Side-chain replacements in a minibinder against TEN1

The target is CST complex subunit TEN1 from Paramuricea clavata.

Target sequence: MASKEESEKTADVKYCQILSINEINSACLLYEDRAIRTWGKVISHDIHTQQAIVMDDAGEKLSVNTANIEPYGFTLGLYYNLIGDMVKSEKSIMTLQVRTVTCIDELDIDLFVKALELRRKFLNEKVT

Starting minibinder: NKKNYTKRQKEYAKESKEEARELAKIYRKEGYSKKEIEKMLRYVIMVTGMLITYEELLEIVNQ

Backbone model:
């Protein structure tokens, strides 16, 4: 039986890990100290604490440390592409230490998600 | 070692174009329009960092 653990091991050999917030939160210990790429809607940003919260369409949230990109002008409610490293904060909260953010202008979310879904299917077929 | 970096960049560009062409075929097979496929590829390029020029993107979409 192909377990979730075996699927995650196969994905670990790839440098360009594009993960949804749900996938990150479902296996957060697996991604500790790993570089990842994700996306989501920025729902809060505090420049003074250098923190943001990003949320997916299901309401799953990811804490983001923005120290490396400040000052940055997030527009709350818009979707962003985020690249960074997953780290555990002093409060034991898994946080994305972001290195790069890009606003996804004119996002057609359904098309975006479908494009990534089909890409992953294509790449997974090549791995096996 | 300078040659290795340039060679790696050229290989990555070739791999990027190959993946983008395959993705375009997949998106066409799913029935998406040219405008939709261009958006889908732009999204993938943005998220993955693929080395695809604007001219190459248009070429791939219009095949």

All structures and binding outcomes here are computed predictions, with no experiment behind them.

1. What's the binding verdict on K39R/T48A? Result: Favorable, with much stronger predicted binding, so this becomes the current lead. Binder Arg39 keeps the lysine's contact with target Leu111 and adds a hydrogen bond to the target's Glu106 backbone. Binder Ala48 gives up the threonine's packing against target Ile18 and Arg119 but retains its backbone hydrogen bond to target Arg37. The new bond or an easier fit for alanine could be responsible.

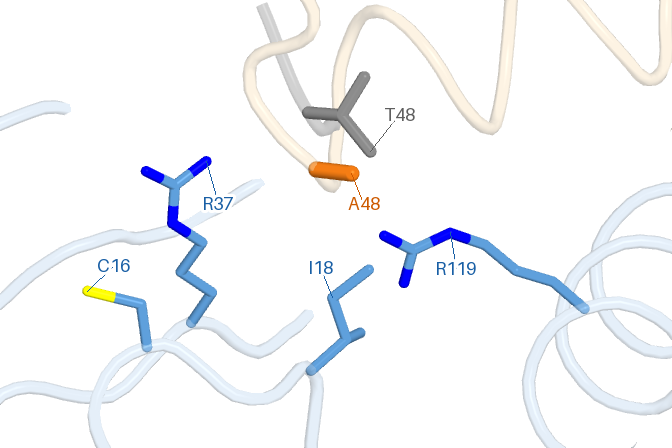
T48A, with the old side chain in gray, the new one in orange, and target Cys16, Ile18, Arg37 and Arg119 in blue. Each close-up shows one of several predicted models, with close polar atoms joined by dashes; only those that persist from model to model count as bonds in the text.

2. Is R8E/E19Y worth synthesizing for tighter binding? Result: Probably not; predicted binding is about the same, and the current lead stays. Binder Tyr19 trades the glutamate's salt bridge with target Arg119 for a hydrogen bond and reaches target Lys14 and Phe122. Binder Leu23 and Val44 lose packing, which may cancel those gains. Binder position 8 has no stable contact either way.

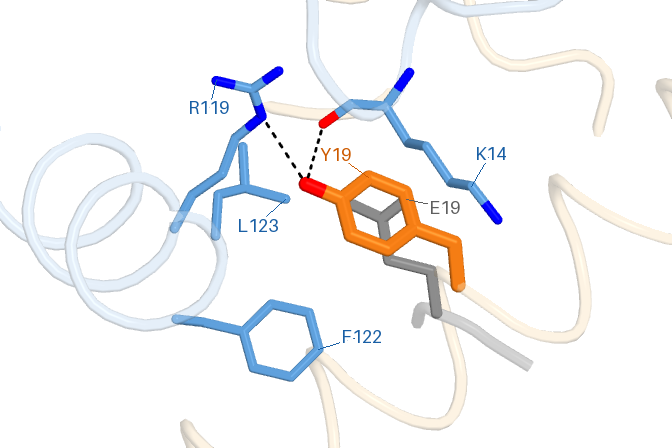
E19Y beside target Lys14, Arg119, Phe122 and Leu123.

3. Does Y32Q/M40W bind more poorly than the current lead, as my colleague thinks? Result: Yes, it is predicted to bind far worse and is dropped. Binder Tyr32 and Met40 both rest on target Leu111 in the current lead, with Met40 also touching target Ala115. Tryptophan may be too bulky against this target helix, but the variant cannot be placed reliably enough to tell.

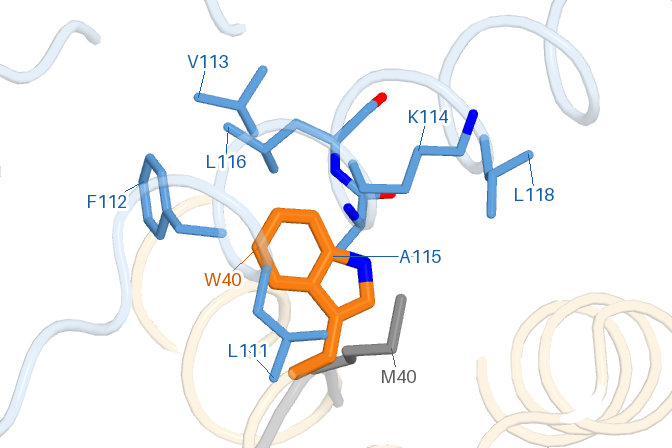
M40W laid onto the earlier design's pose, near target Leu111, Phe112, Ala115 and Leu118.

4. What's the verdict on R39Q/V47Q? Result: Unfavorable, with much weaker predicted binding. Binder Gln39 loses the arginine's bond to the target's Glu106 backbone. Binder Gln47 gains a hydrogen bond to target Asn81 but lacks the valine's contact with target Ile18, and binder Tyr43 also loses its bond to target Glu106. Burying an amide among largely nonpolar residues may cost more than the new bond repays.

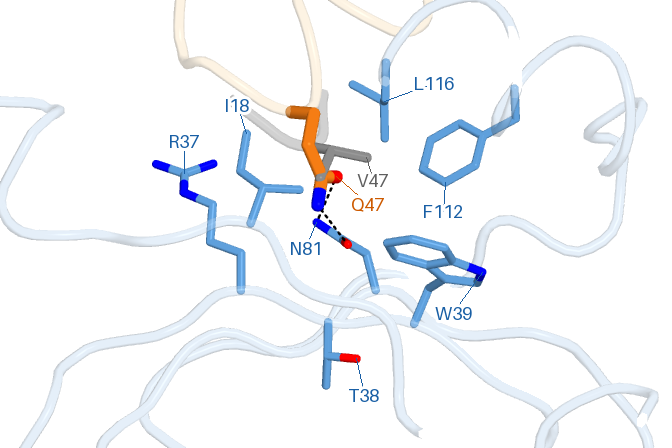
V47Q among target Ile18, Arg37, Asn81, Phe112 and Leu116.

5. Is L23R/Y43Q worth making if I want tighter binding? Result: No, it is expected to bind worse. The binder adopts a different pose, in which its Arg23 forms a salt bridge with target Asp108 in place of the leucine's packing on target Arg119 and Phe122. Binder Gln43 finds other backbone partners but lacks the tyrosine's contacts with target Leu111 and Phe112. The new polar bonds apparently fail to make up for the lost packing.

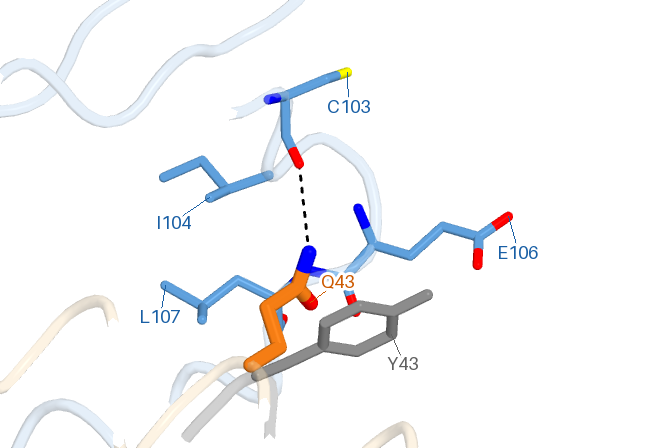
Y43Q near target Cys103, Ile104, Glu106 and Leu107, with the old binder laid onto the new pose.

6. My colleague and I disagree over E19A/E30K; does it bind better or worse? Result: Far worse, by prediction, and with no dependable pose. The replacements remove binder Glu19, which pairs with target Arg119, and binder Glu30, which lies against target Leu118. Losing the salt bridge while making the binder more positive may be the problem, although round 2 suggests that other contacts can stand in for that bridge.

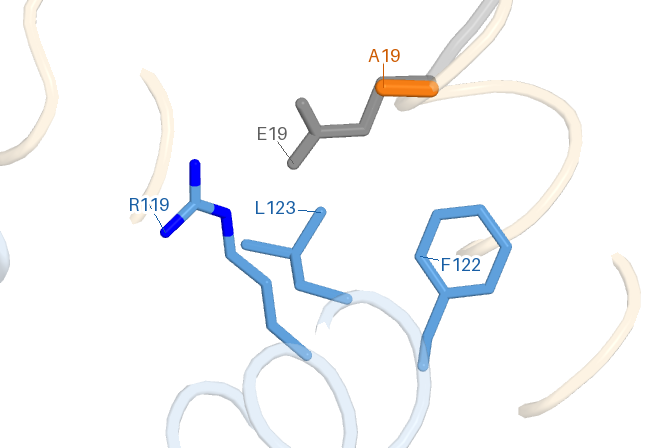
E19A laid onto the earlier design's pose, beside target Arg119, Phe122 and Leu123.

7. How does binding fare with E22A/A48G? Result: Unfavorably, with a large predicted loss. The contacts do not explain it: binder Ala22 still touches target Phe122, and binder Gly48 keeps the backbone bond to target Arg37. Glycine's flexibility may destabilize the binder's second helix.

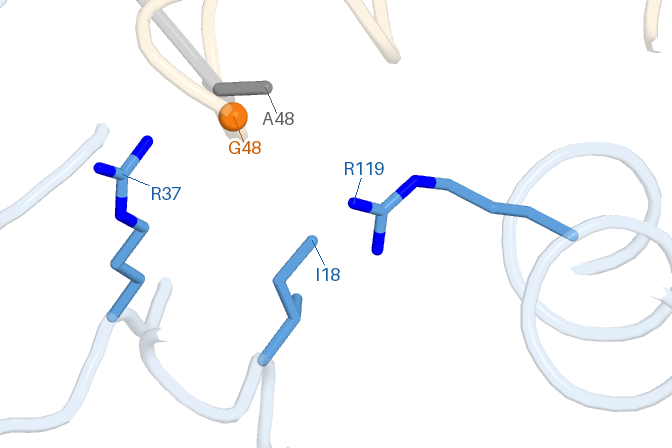
A48G beside target Ile18, Arg37 and Arg119.

8. Would V47F/A48T be worth synthesizing for higher affinity? Result: No, computed binding is far weaker. Binder Phe47 keeps the valine's contacts and adds target Trp39, Asn81 and Leu116. However, binder Thr48 loses the backbone bond to target Arg37, while binder Tyr43 and Met46 part from target Ile104 and Thr102, respectively. Enlarging these neighboring side chains together may crowd the helix.

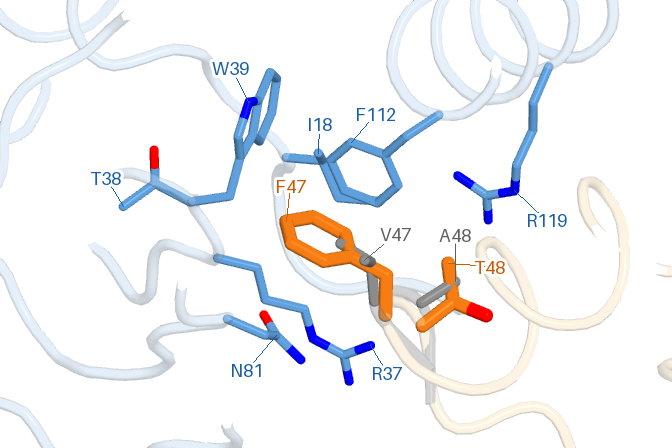
V47F/A48T among target Ile18, Arg37, Trp39, Asn81, Phe112 and Arg119.

9. Is it true, as my colleague believes, that E22Q/L23K weakens binding? Result: Yes, the predicted drop is large. Binder Glu22 and Leu23 both lean on target Phe122 in the current lead. In the variant's different pose, binder Gln22 has no lasting contact, and binder Lys23 pairs with target Asp108. As in round 5, a positive charge at binder position 23 accompanies a rearrangement, suggesting that a nonpolar residue suits it better.

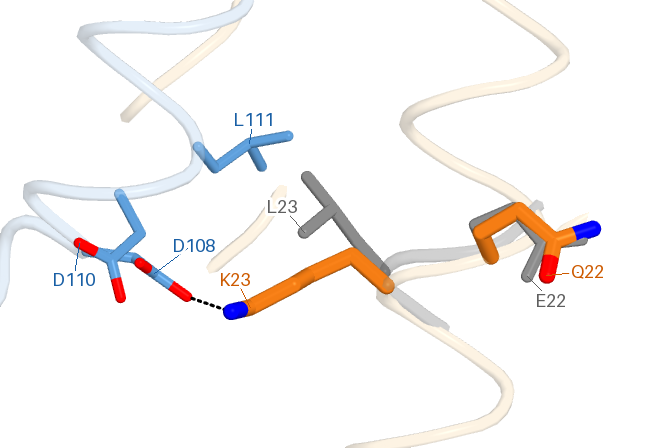
E22Q/L23K near target Asp108, Asp110 and Leu111, with the old binder laid onto the new pose.

10. What's the binding verdict on K35S/V47M? Result: Favorable; predicted binding is stronger, and both replacements join the current lead. Binder Met47 keeps the valine's contacts with target Ile18, Arg37 and Phe112 and extends to target Thr38, Trp39, Asn81 and Leu116, though binder Met46 leaves target Thr102. A flexible, unbranched side chain plausibly fills this pocket without crowding it. Binder position 35 has no stable contact before or after, but an indirect contribution remains possible.

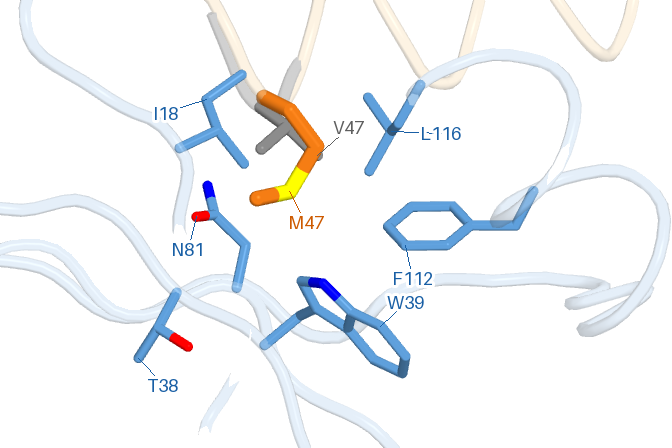
V47M among target Ile18, Thr38, Trp39, Asn81, Phe112 and Leu116.

11. Should I synthesize E15I/Y43Q to get tighter binding? Result: No, it is expected to bind far worse. Binder Gln43 still touches target Phe112 but loses the tyrosine's packing on target Leu107 and Leu111 and its bonds to the target backbone at Glu106 and Asp108. Binder Arg39 also loses its contacts, and binder Ile15 only grazes target Lys14. Glutamine seems unable to combine reach and packing as tyrosine does.

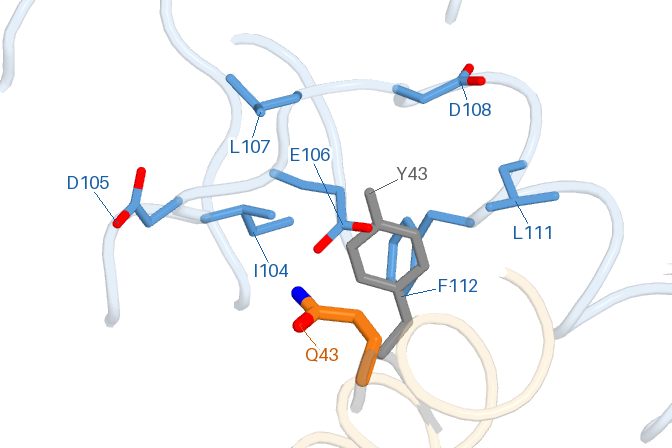
Y43Q beside target Glu106, Leu107, Asp108, Leu111 and Phe112.

12. A colleague expects M50G/I60L to bind differently from the current lead; what is your opinion? Result: Its modelled binding is far weaker. Neither binder position makes a stable target contact before or after, yet the pose shifts. Binder Arg39 loses its bond to target Glu106, and binder Met46 leaves target Asn81 and Ile104. The effect is presumably indirect, perhaps through a looser loop or altered packing inside the binder.

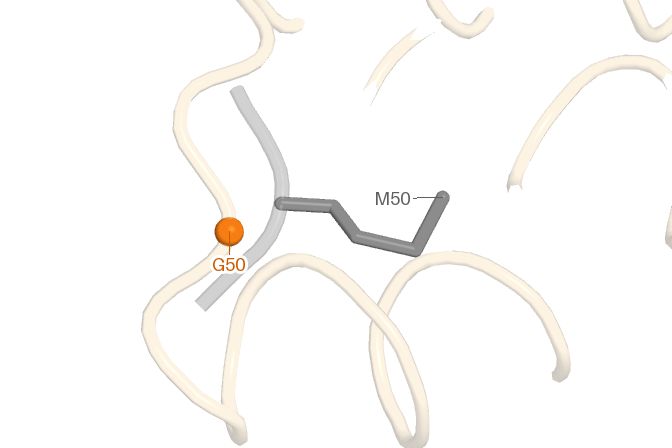
M50G, with no target residue close enough to be drawn.

13. What's the verdict on M40F/Y43I? Result: Unfavorable, with much weaker predicted binding and no trustworthy placement on the target. In the current lead, binder Met40 covers target Leu111 and Ala115, while binder Tyr43 bonds to the adjoining target loop. Isoleucine has no hydroxyl for those bonds, and a rigid ring at binder position 40 may fit poorly, echoing round 3.

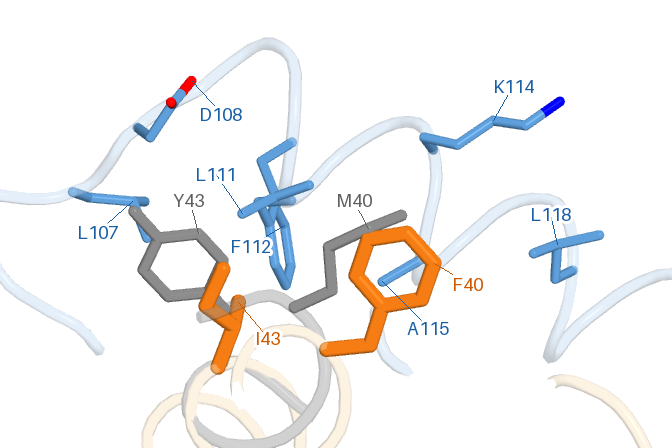
M40F/Y43I near target Leu107, Asp108, Leu111, Phe112 and Ala115.

14. Is E15D/M47F worth making for tighter binding? Result: No, the prediction is far worse. The pose shifts, and binder Phe47 retains only target Phe112 and Leu116 from the methionine's partners, losing even the backbone bond to target Arg37. Binder position 15 remains without a stable contact. Together with round 8, this suggests that the pocket accommodates a flexible chain better than an aromatic ring.

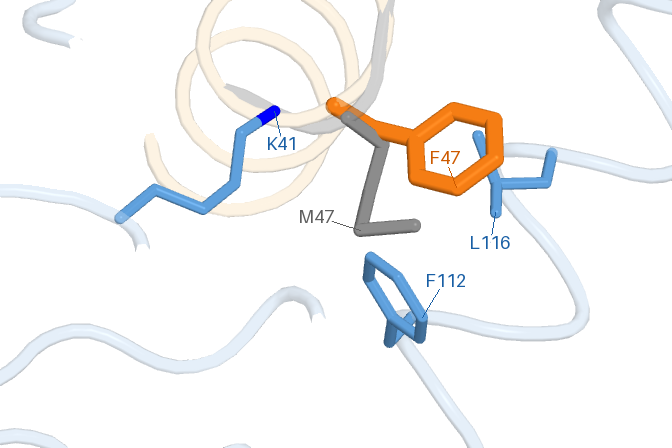
M47F near target Lys41, Phe112 and Leu116, with the old binder laid onto the new pose.

15. Does E19Y/Y43I bind less well than the current lead, as my colleague suspects? Result: Yes, predicted binding is weaker. Binder Tyr19 exchanges the salt bridge for a hydrogen bond to target Arg119 and spreads across target Val13, Lys14, Phe122 and Leu123. Binder Ile43, however, loses the tyrosine's bonds to the target backbone at Glu106 and Asp108. Since E19Y appears tolerated in round 2, Y43I is the likelier cause.

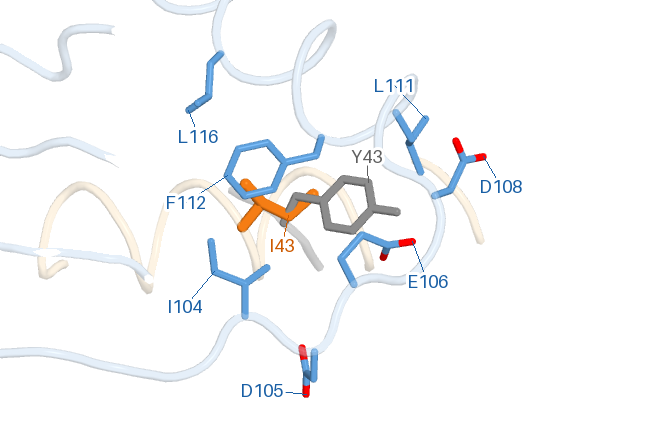
Y43I beside target Glu106, Asp108, Leu111 and Phe112.

16. How does binding fare with E22M/M47I? Result: Unfavorably, as it is predicted to weaken. Binder Met22 touches target Phe122, as the glutamate does. Binder Ile47 stays in the pocket but loses the methionine's contacts with target Thr38 and Phe112, and binder Arg39 no longer bonds to target Glu106. The shorter, branched side chain may fill the space less well.

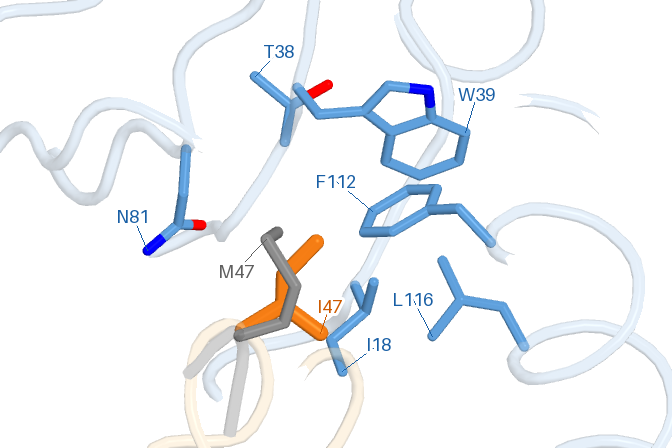
M47I among target Ile18, Thr38, Trp39, Asn81, Phe112 and Leu116.

17. Is E15L/Y32H worth synthesizing if affinity is my goal? Result: Probably not; computed binding looks about the same, so the current lead stays. Binder His32 rests on target Lys114, whereas the tyrosine meets target Leu111, and binder Arg39 also loses its packing on that leucine. Binder position 15 still has no stable contact. The binder's loop position 32 seems to tolerate a smaller ring.

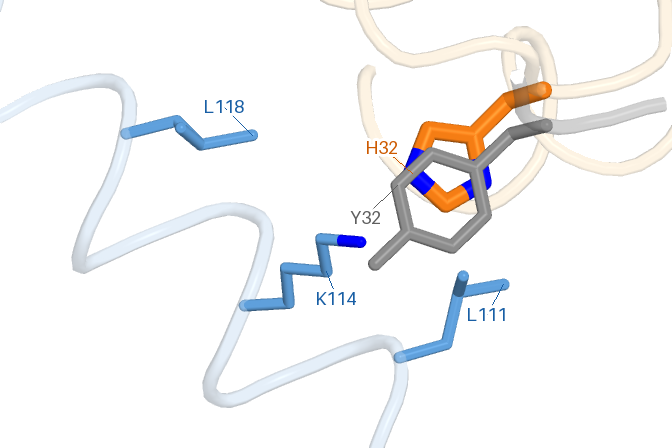
Y32H beside target Leu111, Lys114 and Leu118.

18. My colleague thinks Y43Q/M47V binds more poorly; do you agree? Result: Yes, the predicted loss is large. Binder Gln43 loses the tyrosine's bonds to the target loop and its contact with target Leu111. Binder Val47 falls short of target Thr38, Trp39 and Leu116, and neither it nor binder Ala48 bonds to target Arg37. Shortening both side chains probably loosens the binder's second helix on the target.

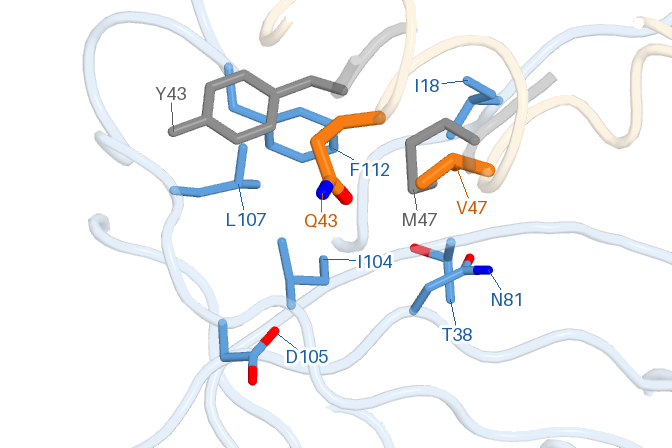
Y43Q/M47V near target Ile18, Thr38, Asn81, Leu107 and Phe112.

The best design overall comes from round 10 and carries K35S/K39R/V47M/T48A. Its interface is modelled with confidence, and it is predicted to bind far better than the starting design.

Final sequence: NKKNYTKRQKEYAKESKEEARELAKIYRKEGYSKSEIERMLRYVIMMAGMLITYEELLEIVNQ

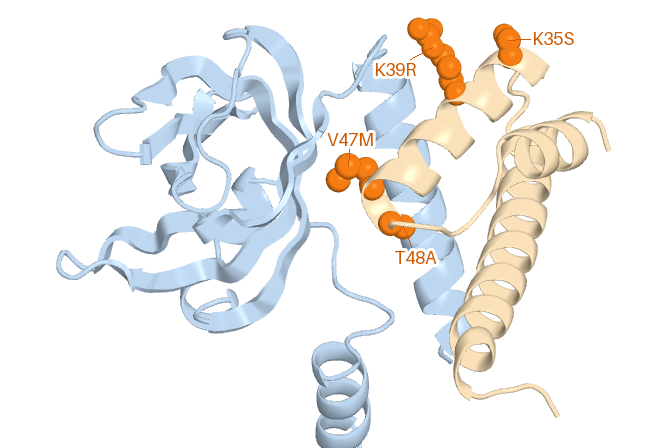
The whole final complex, with the target in pale blue, the binder in pale orange and the side chains that differ from the start as orange spheres.

What does this target want from a binder? Replacements come in pairs throughout, so individual preferences are inferences. On the binder's second helix, the predictions favor Tyr43, whose ring lies against target Leu107, Leu111 and Phe112 while it hydrogen-bonds to the target backbone at Glu106 and Asp108. Binder Arg39 adds a bond to the same loop. They also favor a long, flexible, nonpolar methionine at binder position 47, in the pocket around target Ile18, Trp39 and Phe112. Beside it, a small alanine suits binder position 48, with both backbones bonding to target Arg37.

Along the target helix running from Leu111 to Phe122, the predictions favor nonpolar packing from binder Met40 and Leu23, plus a partner for target Arg119 at binder position 19, either glutamate or tyrosine. In the binder, they argue against glutamine or isoleucine at 43, aromatic rings at 40 or 47, glutamine at 47, positive charge at 23, and glycine at 48 or 50. Extra contacts at one position seem to offer little predicted benefit when the main anchors are disturbed.